# Reworking a Minibinder Against Ribonuclease P Protein Component 2

The target was an archaeal Ribonuclease P protein component 2, part of the enzyme that trims the leader from precursor tRNAs. The binder was a 66-residue minibinder. Both are numbered sequentially from the first residue shown.

Target sequence: MMKPILPSLKEKKRYVVFEVKSKNKIKFDSVKSEIFSVTNKMLGEFETSKAGLMFLDDWSGQRGILRVNHTYMDKLKASLLFVKDINKYDVIIQSRGVSGILKKARNKFLYN

Starting binder sequence: DDKEFIIIAKKIFLKLLKKGDRSEIFNLLAVIVSRSDDDDDDDIFWNLAESFASRYFKYMKKIASQ

Co-folded model of the target and the binder:
């Protein structure tokens, strides 16, 4: 190989549609804060930064979208298992679907 | 062979729970979750991972309160 760095170390992204199940409606800002908090606790700050977590602005029907590097998708989904409550309300957060294409994630799992 | 995986995962979980090793338990949950189907609300692997996470969480809360 003549190039000093292989340009093909391509980070593939996955869009994880998650649902917050609770007796009460939970505010999106509180959900984002708790998911980041649990992910940092379970993965550590260094691994969490490598996961490339990014919340999209979508929030409908207590569902949101997280973008994550594909190599961290399973660890992200596992971290959701450790969210037990938000603002004193019992919650369950569950993955509803994953796509590598944002339009498909929105249409199939969020706005359908 | 899903039945054999589940049996082995349960044995590993019990060992890790006795150690109290959060990092190894978390890695086990990620492996179990990797087998789950998000389209299935009753997915056996998601339910298994959720059960393990809940048992670990309760165990750690009980120890912390003693």
């Amino acid at each position: 190989m003549m190039k000093p760095i292989l340009p093909s170390l391509k980070e593939k992204k996955r869009y994880v549609v998650f649902e917050v199940k609770s007796k009460n409606k939970i505010k999106f800002d509180s959900v984002k804060s708790e998911i980041f908090s649990v992910t940092n606790k379970m993965l550590g700050e260094f691994e969490t930064s490598k996961a490339g977590l990014m919340f999209l602005d979508d929030w409908s029907g207590q569902r949101g979208i997280l973008r994550v590097n594909h190599t961290y998708m399973d660890k992200l989904k596992a971290s959701l298992l450790f969210v037990k409550d938000i603002n004193k309300y019992d919650v369950i957060i569950q993955s509803r679907g994953v796509s590598g294409i944002l339009k498909k994630a929105r249409n199939k799992f969020l706005y359908n | 062979d899903d039945k054999e995986f589940i049996i082995i995962a349960k044995k590993i979980f019990l060992k890790l729970l006795k150690k109290g090793d959060r990092s190894e338990i978390f890695n086990l949950l990620a492996v179990i979750v990797s087998r789950s189907d998000d389209d299935d609300d009753d997915d056996i692997f998601w339910n298994l991972a959720e059960s393990f996470a809940s048992r670990y969480f309760k165990y750690m809360k009980k120890i912390a309160s003693q």

Nothing here was tested at the bench: structures and outcomes alike were computed, with each mutation judged by how a structure prediction model rated the interface.

The target's site mixes grease and charge. M42, L43, A78, L81 and F82 offer hydrophobic surface, while K41, K75, K77, K84, R96 and K108 surround it with positive charge, and D74 adds one acidic spot. The binder met this site with two helices and the loop between them. On helix 2, F26 sat among M42, L43, K75, A78, S79 and F82 of the target. In the loop, D38 paired with K77 and D41 with R96. On helix 3, W46, E50 and A53 lay against L81, while S54 and F57 met K84.

Each trial below was built on the best design so far, called the baseline.

Trial 1. The mutations were S34A on helix 2 and F57A on helix 3. The interaction between the target and the S34A/F57A variant was predicted to benefit. A34 kept the serine's contact with the target's D74, whereas A57 gave up the phenylalanine's contact with K84. Elsewhere, the binder's E50 formed a salt bridge with that same K84. Removing a bulky ring may have favored this pairing of opposite charges, but the two mutations were not separated. Both were carried into the new baseline.

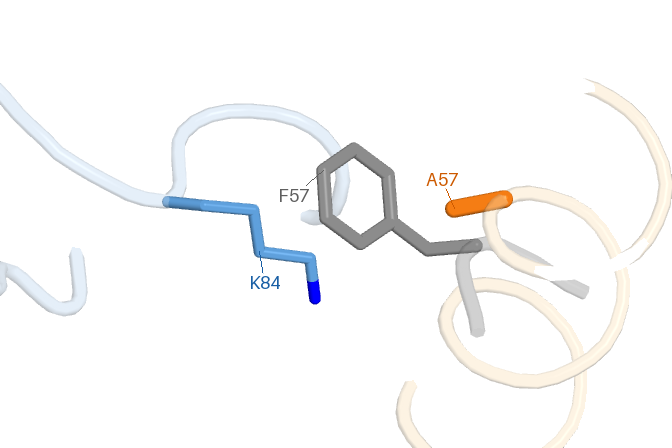
Close-up of F57A, with the old side chain in gray, the new one in orange and the target's K84 in blue. Each close-up shows one of several predicted models, with close polar atoms joined by dashes; a bond that most other predictions lack is treated as absent in the text.

Trial 2. The mutation was R22F, near the start of helix 2. The R22F variant's predicted grip on the target was about as tight as before. R22 had rested on the target's M42, and F22 made no steady contact at all. The hydrogen bond from the binder's S54 to K84 also disappeared. Phenylalanine might be expected to suit a methionine, yet no such contact formed, and the contacts do not show what offset the losses. The baseline stayed as it was.

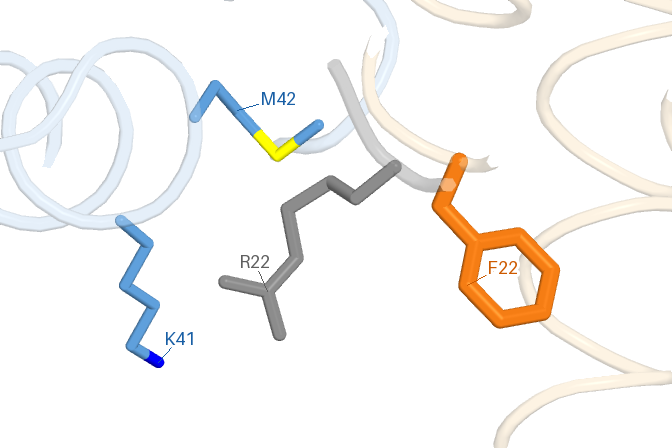
Close-up of R22F beside the target's K41 and M42.

Trial 3. The mutations were N27W on helix 2 and D38M in the loop. N27W with D38M: a much worse binder, by prediction. N27 had only grazed the target's K75, and W27 found no steady contact. D38 had held K77 through a salt bridge and S95 through a hydrogen bond; M38 lay against M73 and V98 instead. A new salt bridge from the binder's D39 to K108 did not rescue the design. A likely factor is that methionine has no charge with which to answer K77, though N27W may have contributed. The baseline was kept.

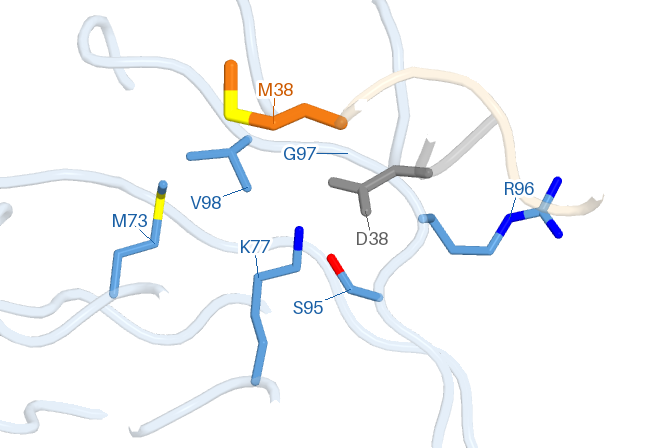
Close-up of D38M with the target's M73, K77, S95, R96, G97 and V98.

Trial 4. The mutation was L29Y, in the middle of helix 2. L29Y was predicted to leave the binder's hold on the target far looser than the baseline's. L29 had packed against the target's F82. With tyrosine there, the model reached no trustworthy placement of the binder, so no new contacts can be read. Tyrosine is larger than leucine and carries a polar hydroxyl, which may be a poor match for this greasy spot. The mutation was dropped.

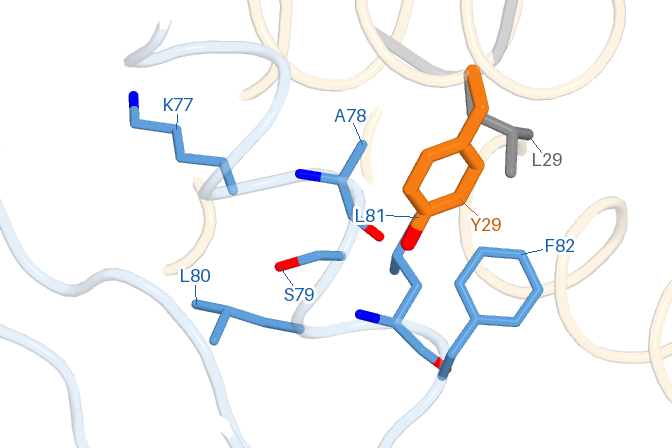
Close-up of L29Y, laid onto the earlier design's pose, with the target's K77, A78, S79, L80, L81 and F82.

Trial 5. The mutations were D37N in the loop and W46M at the start of helix 3. Entry: D37N with W46M, binder against the target, a predicted improvement on the running best. Residue 37 touched nothing steadily before or after. M46 kept the tryptophan's contact with the target's L81 but lost the one with Q94. The binder's D39 gained a salt bridge with K108, while E50 lost its bridge to K84. Methionine is hydrophobic enough to stay on L81 with less bulk, which may have helped, but the pair was not split. Both mutations joined the baseline.

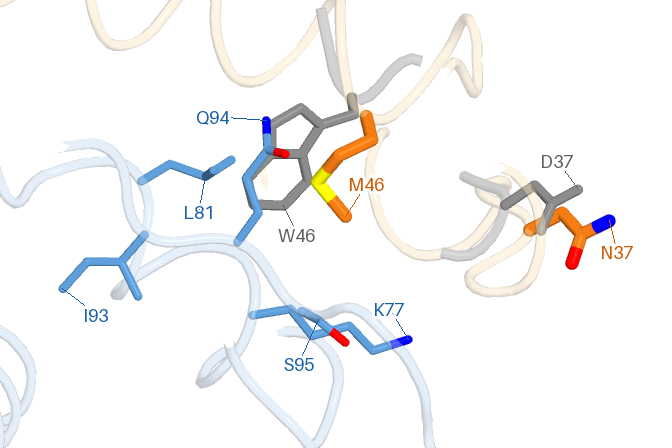
Close-up of W46M and D37N with the target's K77, L81, I93, Q94 and S95.

Trial 6. The mutation was F26E, on helix 2. Engineered into the baseline, F26E was predicted to loosen binding to the target severely. F26 had the broadest contact of any binder residue, touching the target's M42, L43, K75, A78, S79 and F82. With glutamate, no dependable pose emerged. K75 could in principle attract a negative charge, but burying that charge among mostly hydrophobic neighbors is probably costly. The baseline did not change.

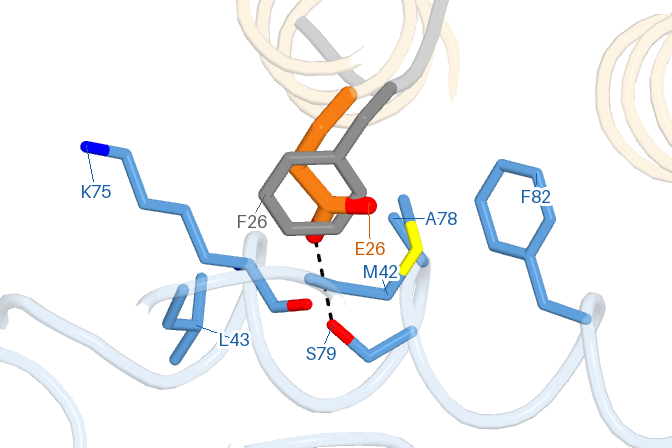
Close-up of F26E with the target's M42, L43, K75, A78, S79 and F82.

Trial 7. The mutations were F26W and A34Q, both on helix 2. The interaction between the target and the F26W/A34Q variant was predicted to suffer badly. On paper the contacts looked rich. W26 still lay against the target's M42, L43, K75, A78 and F82, and its side chain added hydrogen bonds to S79 and to the backbone of K75. Q34 packed against D74, which A34 had only brushed. These contacts do not explain the drop; tryptophan's extra size may strain the fit, but A34Q came with it. The baseline held.

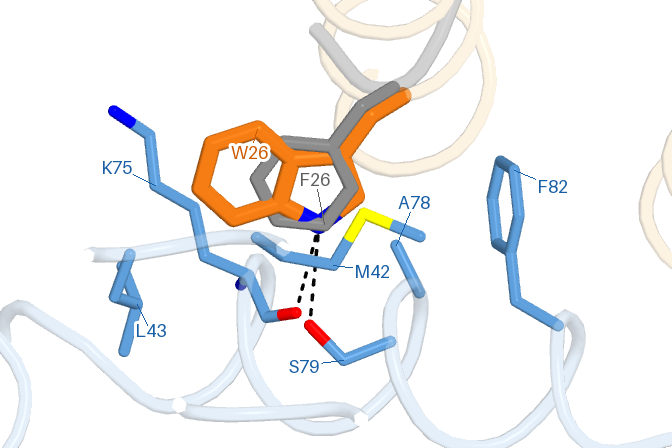
Close-up of F26W with the target's M42, L43, K75, A78, S79 and F82.

Trial 8. The mutations were F26I on helix 2 and D41F in the loop. The F26I/D41F variant's predicted grip on the target was looser than before. I26 kept M42, L43, K75 and F82 but gave up A78 and S79. F41 packed against the target's R96, which D41 had barely met. E50 regained its salt bridge with K84, while D39 lost its own with K108. Isoleucine is greasy but smaller than phenylalanine and not aromatic, so it may fill the site less well. D41F shares any blame. The baseline stayed in place.

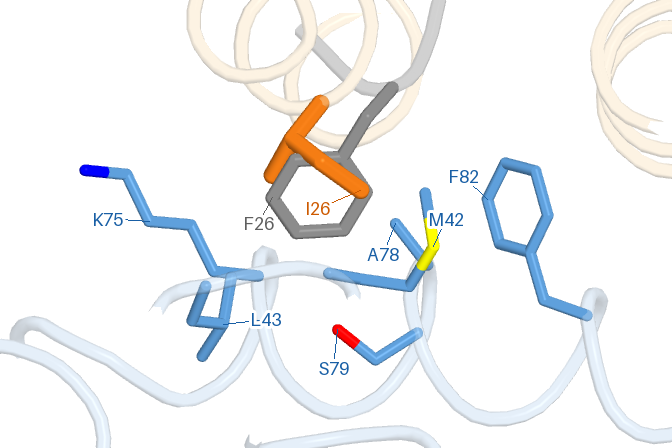
Close-up of F26I with the target's M42, L43, K75, A78, S79 and F82.

Trial 9. The mutation was F26S, alone. F26S: a worse binder, according to the prediction. Of the six target residues that F26 had touched, S26 kept only M42. E50 recovered its salt bridge with K84 but lost its packing on L81, and D39 no longer paired with K108. Serine is small and polar, so it probably left much of this greasy surface uncovered. The mutation was not kept.

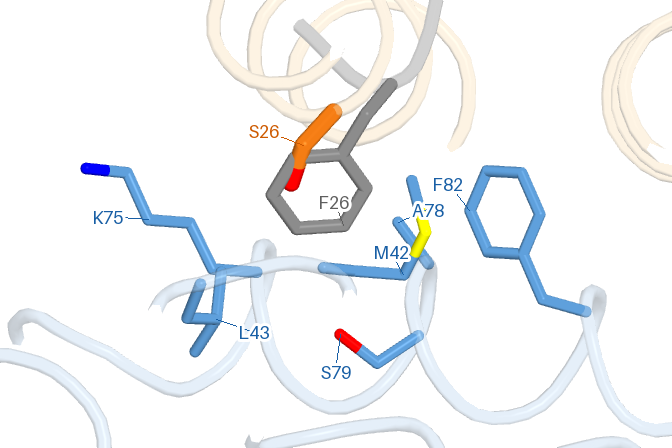
Close-up of F26S with the target's M42, L43, K75, A78, S79 and F82.

Trial 10. The mutation was A53S, on helix 3. A53S was predicted to leave the binder's hold on the target tighter than the baseline's. A53 had simply packed on the target's L81. S53 kept that contact, and its side chain added hydrogen bonds to the backbone of L81 and to K84. Nearby, E50 regained its salt bridge with K84 and touched I92. A small hydroxyl seems to have supplied polar contacts at little cost in size. A53S entered the baseline.

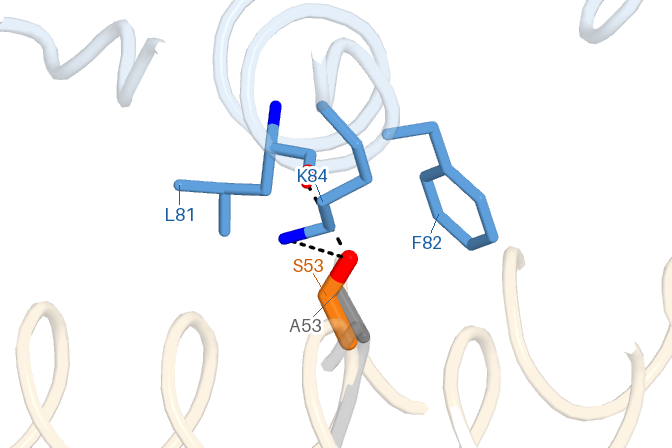
Close-up of A53S with the target's L81, F82 and K84.

Trial 11. The mutations were D41W in the loop and A57W on helix 3. Entry: D41W with A57W, binder against the target, a large predicted regression from the running best. D41 had been making a hydrogen bond to the target's R96 through its backbone, and A57 had rested on K84. The model could not place the double variant reliably. Two large aromatic groups beside positively charged residues may simply have been too bulky, but neither was tried alone here. The baseline remained.

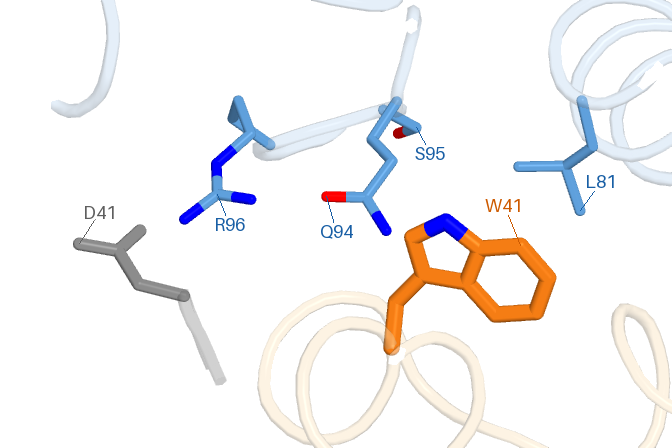
Close-up of D41W, laid onto the earlier design's pose, with the target's L81, Q94, S95 and R96.

Trial 12. The mutation was F26S again, this time on a baseline that carried A53S. Engineered into it, F26S was predicted to loosen binding to the target drastically. In Trial 9 the same swap had left a readable pose with one surviving contact at this position; here no reliable pose appeared. The loss of a large hydrophobic ring is again the likeliest reason, though the contacts do not say why the drop was steeper this time. The baseline was unchanged.

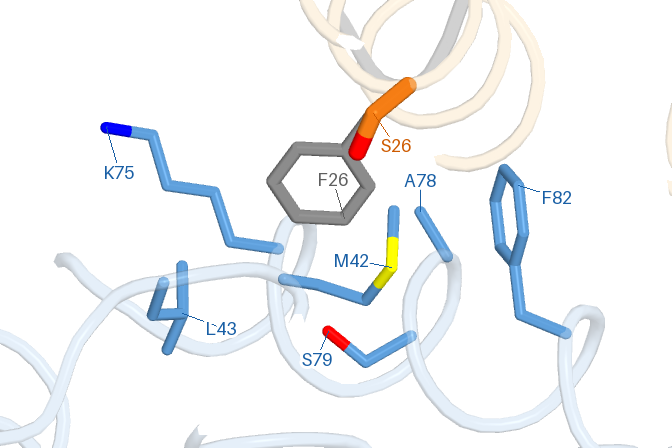
Close-up of F26S, laid onto the earlier design's pose, with the target's M42, L43, K75, A78, S79 and F82.

Trial 13. The mutation was S54Q, on helix 3. The interaction between the target and the S54Q variant was predicted to suffer. S54 had made a hydrogen bond to the target's K84; Q54 merely skimmed K84 and I92. E50 lost its salt bridge with K84 as well, and a new hydrogen bond from the binder's S36 to K77 did not make up for it. Glutamine is also polar, so its greater length, rather than its polarity, may be the problem. S54 was retained.

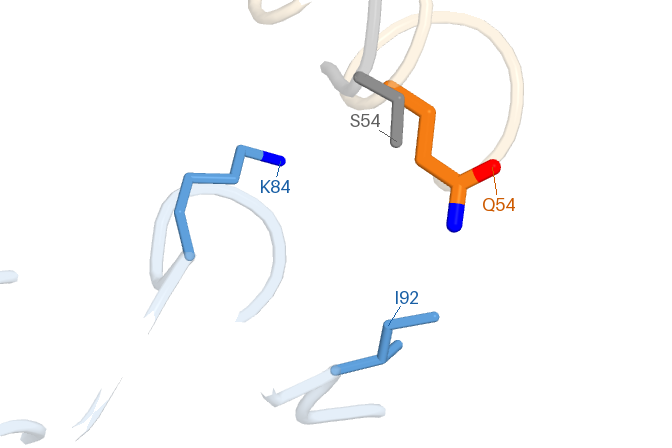
Close-up of S54Q with the target's K84 and I92.

Trial 14. The mutations were I25Y on helix 2 and E50M on helix 3. The I25Y/E50M variant's predicted grip on the target was far looser than before. I25 had only grazed the target's F82. E50 did more, packing on L81 and I92 and forming a salt bridge with K84. No credible pose came back for the variant. Methionine cannot supply the negative charge that K84 had met, which may have mattered, but I25Y could equally be responsible. Neither mutation was carried forward.

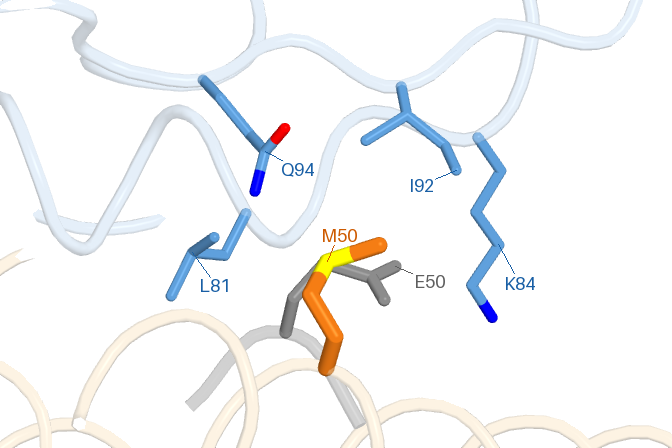
Close-up of E50M with the target's L81, K84, I92 and Q94.

Trial 15. The mutation was A30H, on helix 2. A30H: a better binder, by prediction. A30 had brushed D74, K75 and A78 of the target, while H30 packed firmly on D74 and K75. R22 and I25 both settled onto F82, and S36 formed a hydrogen bond to K77. In exchange, E50 lost its salt bridge with K84. Histidine is larger than alanine and polar, which plausibly suits a spot lined by an acid and a lysine. A30H joined the baseline.

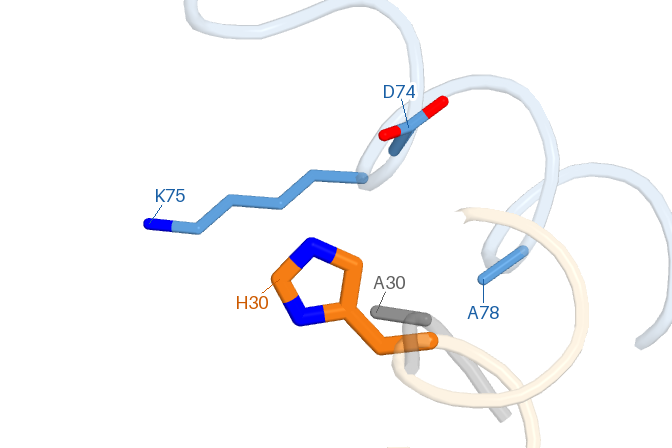
Close-up of A30H with the target's D74, K75 and A78.

Trial 16. The mutations were D39M in the loop and E50L on helix 3. Together they were predicted to leave the binder's hold on the target much looser than the baseline's. D39 had held the target's K108 through both a salt bridge and a backbone hydrogen bond; M39 only packed on K108 and F109. L50 kept L81 but lost I92 and Q94. The hydrogen bond from the binder's N47 to Q94 went too. Losing a negative charge opposite K108 is a reasonable suspect, with E50L confounding it. The baseline was kept.

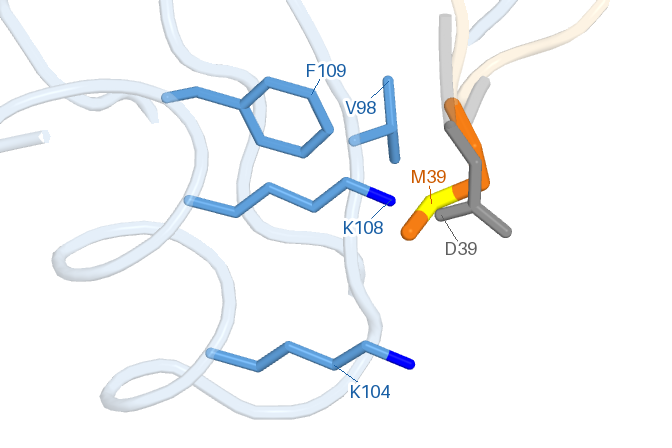
Close-up of D39M with the target's V98, K104, K108 and F109.

Trial 17. The mutation was A49S, on helix 3. Entry: A49S, binder against the target, a large predicted regression from the running best. A49 had only grazed the target's L81, and the serine variant gave no pose worth reading. The same alanine-to-serine swap had been favored four residues along, at 53. Serine's polarity may be unwelcome here, but such a light contact does not explain so large a drop. A49 stayed.

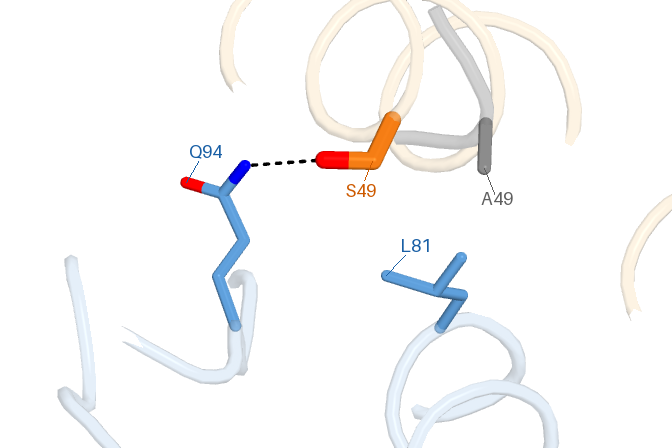
Close-up of A49S with the target's L81 and Q94.

Trial 18. The mutations were A34R on helix 2 and Y56A on helix 3. Engineered into the baseline, the pair was predicted to loosen binding to the target greatly. R34 could have paired with the target's D74, yet it only skimmed it, as A34 had. Y56 had packed on F82, and A56 touched nothing steadily. I25 also came away from F82, and S36 lost its hydrogen bond to K77. The missing aromatic ring at 56 is a plausible cause, though A34R was present too. The baseline did not move.

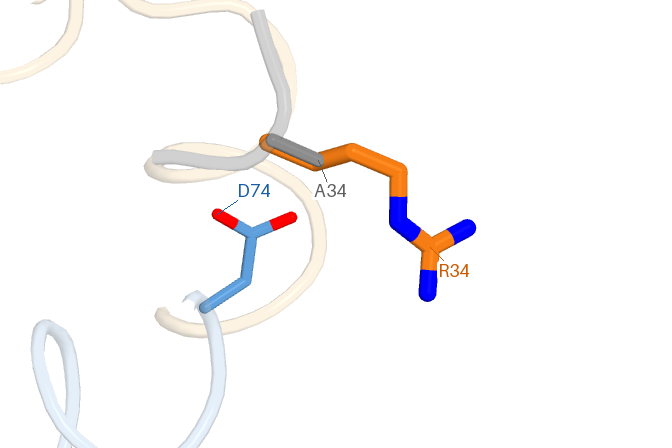
Close-up of A34R with the target's D74.

Trial 19. The mutations were F26V and V33Y, both on helix 2. The interaction between the target and the F26V/V33Y variant was predicted to suffer heavily. F26 had its usual six target neighbors, and V33 had packed on D74 and K77. No reliable pose was found for the variant. Valine is hydrophobic but much smaller than phenylalanine, so it probably covers too little here, while V33Y adds bulk whose effect cannot be separated. The baseline stood.

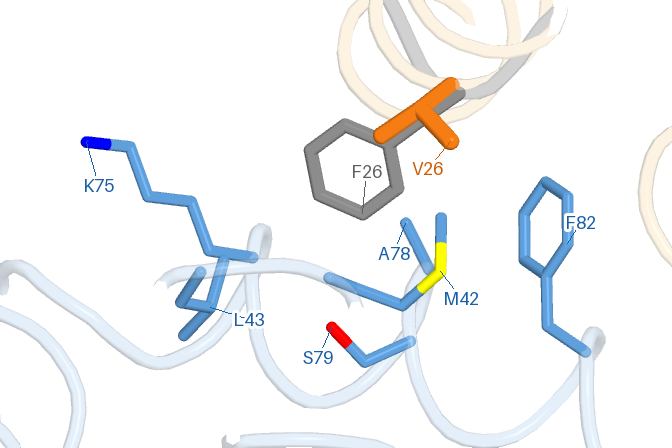
Close-up of F26V, laid onto the earlier design's pose, with the target's M42, L43, K75, A78, S79 and F82.

The overall best was therefore the design from Trial 15, carrying S34A, F57A, D37N, W46M, A53S and A30H. It was predicted to bind far better than the starting design.

Final binder sequence: DDKEFIIIAKKIFLKLLKKGDRSEIFNLLHVIVARSNDDDDDDIFMNLAESFSSRYAKYMKKIASQ

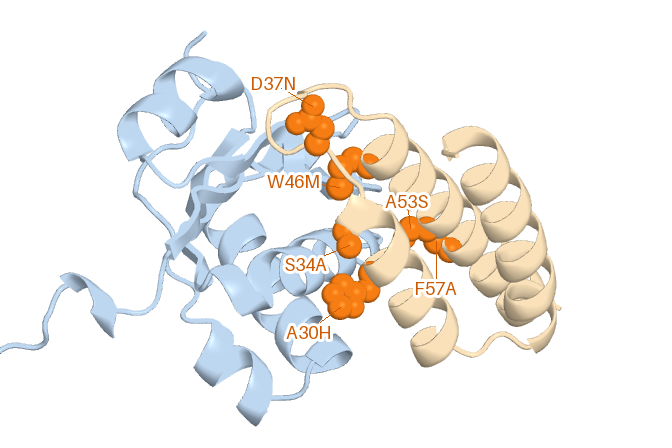
The whole final complex, with the target in pale blue, the binder in pale orange and the side chains that differ from the start as orange spheres.

What does this target want from a binder? The predictions favor, above all, a phenylalanine at position 26, set among the target's M42, L43, K75, A78, S79 and F82. Serine and glutamate fared worse there on their own, and tryptophan, isoleucine and valine fared worse in company with other mutations. Around it, F82 favors leucine over tyrosine at 29 and probably the tyrosine at 56.

The loop appears to need its acids. D38 faces K77, D39 faces K108, and D41 faces R63 and R96. Replacing any of them with a hydrophobic residue coincided with a predicted loss, though always alongside a second mutation.

On helix 3, small residues suit several positions: serine at 53, where it reaches L81, serine rather than glutamine at 54, and alanine at 49. Alanine at 57 and methionine at 46 arrived in favored pairs, so their individual worth is unproven. Glutamate at 50 looks worth keeping, with the same caution. On helix 2, histidine at 30 suits D74 and K75, while R22 seems open to change.

What the predictions advise against is charge or lost bulk at position 26, uncharged side chains opposite the target's lysines, and the assumption that more contacts mean a better binder. Trial 7 kept most of its contacts and added others, and was still predicted to be far worse.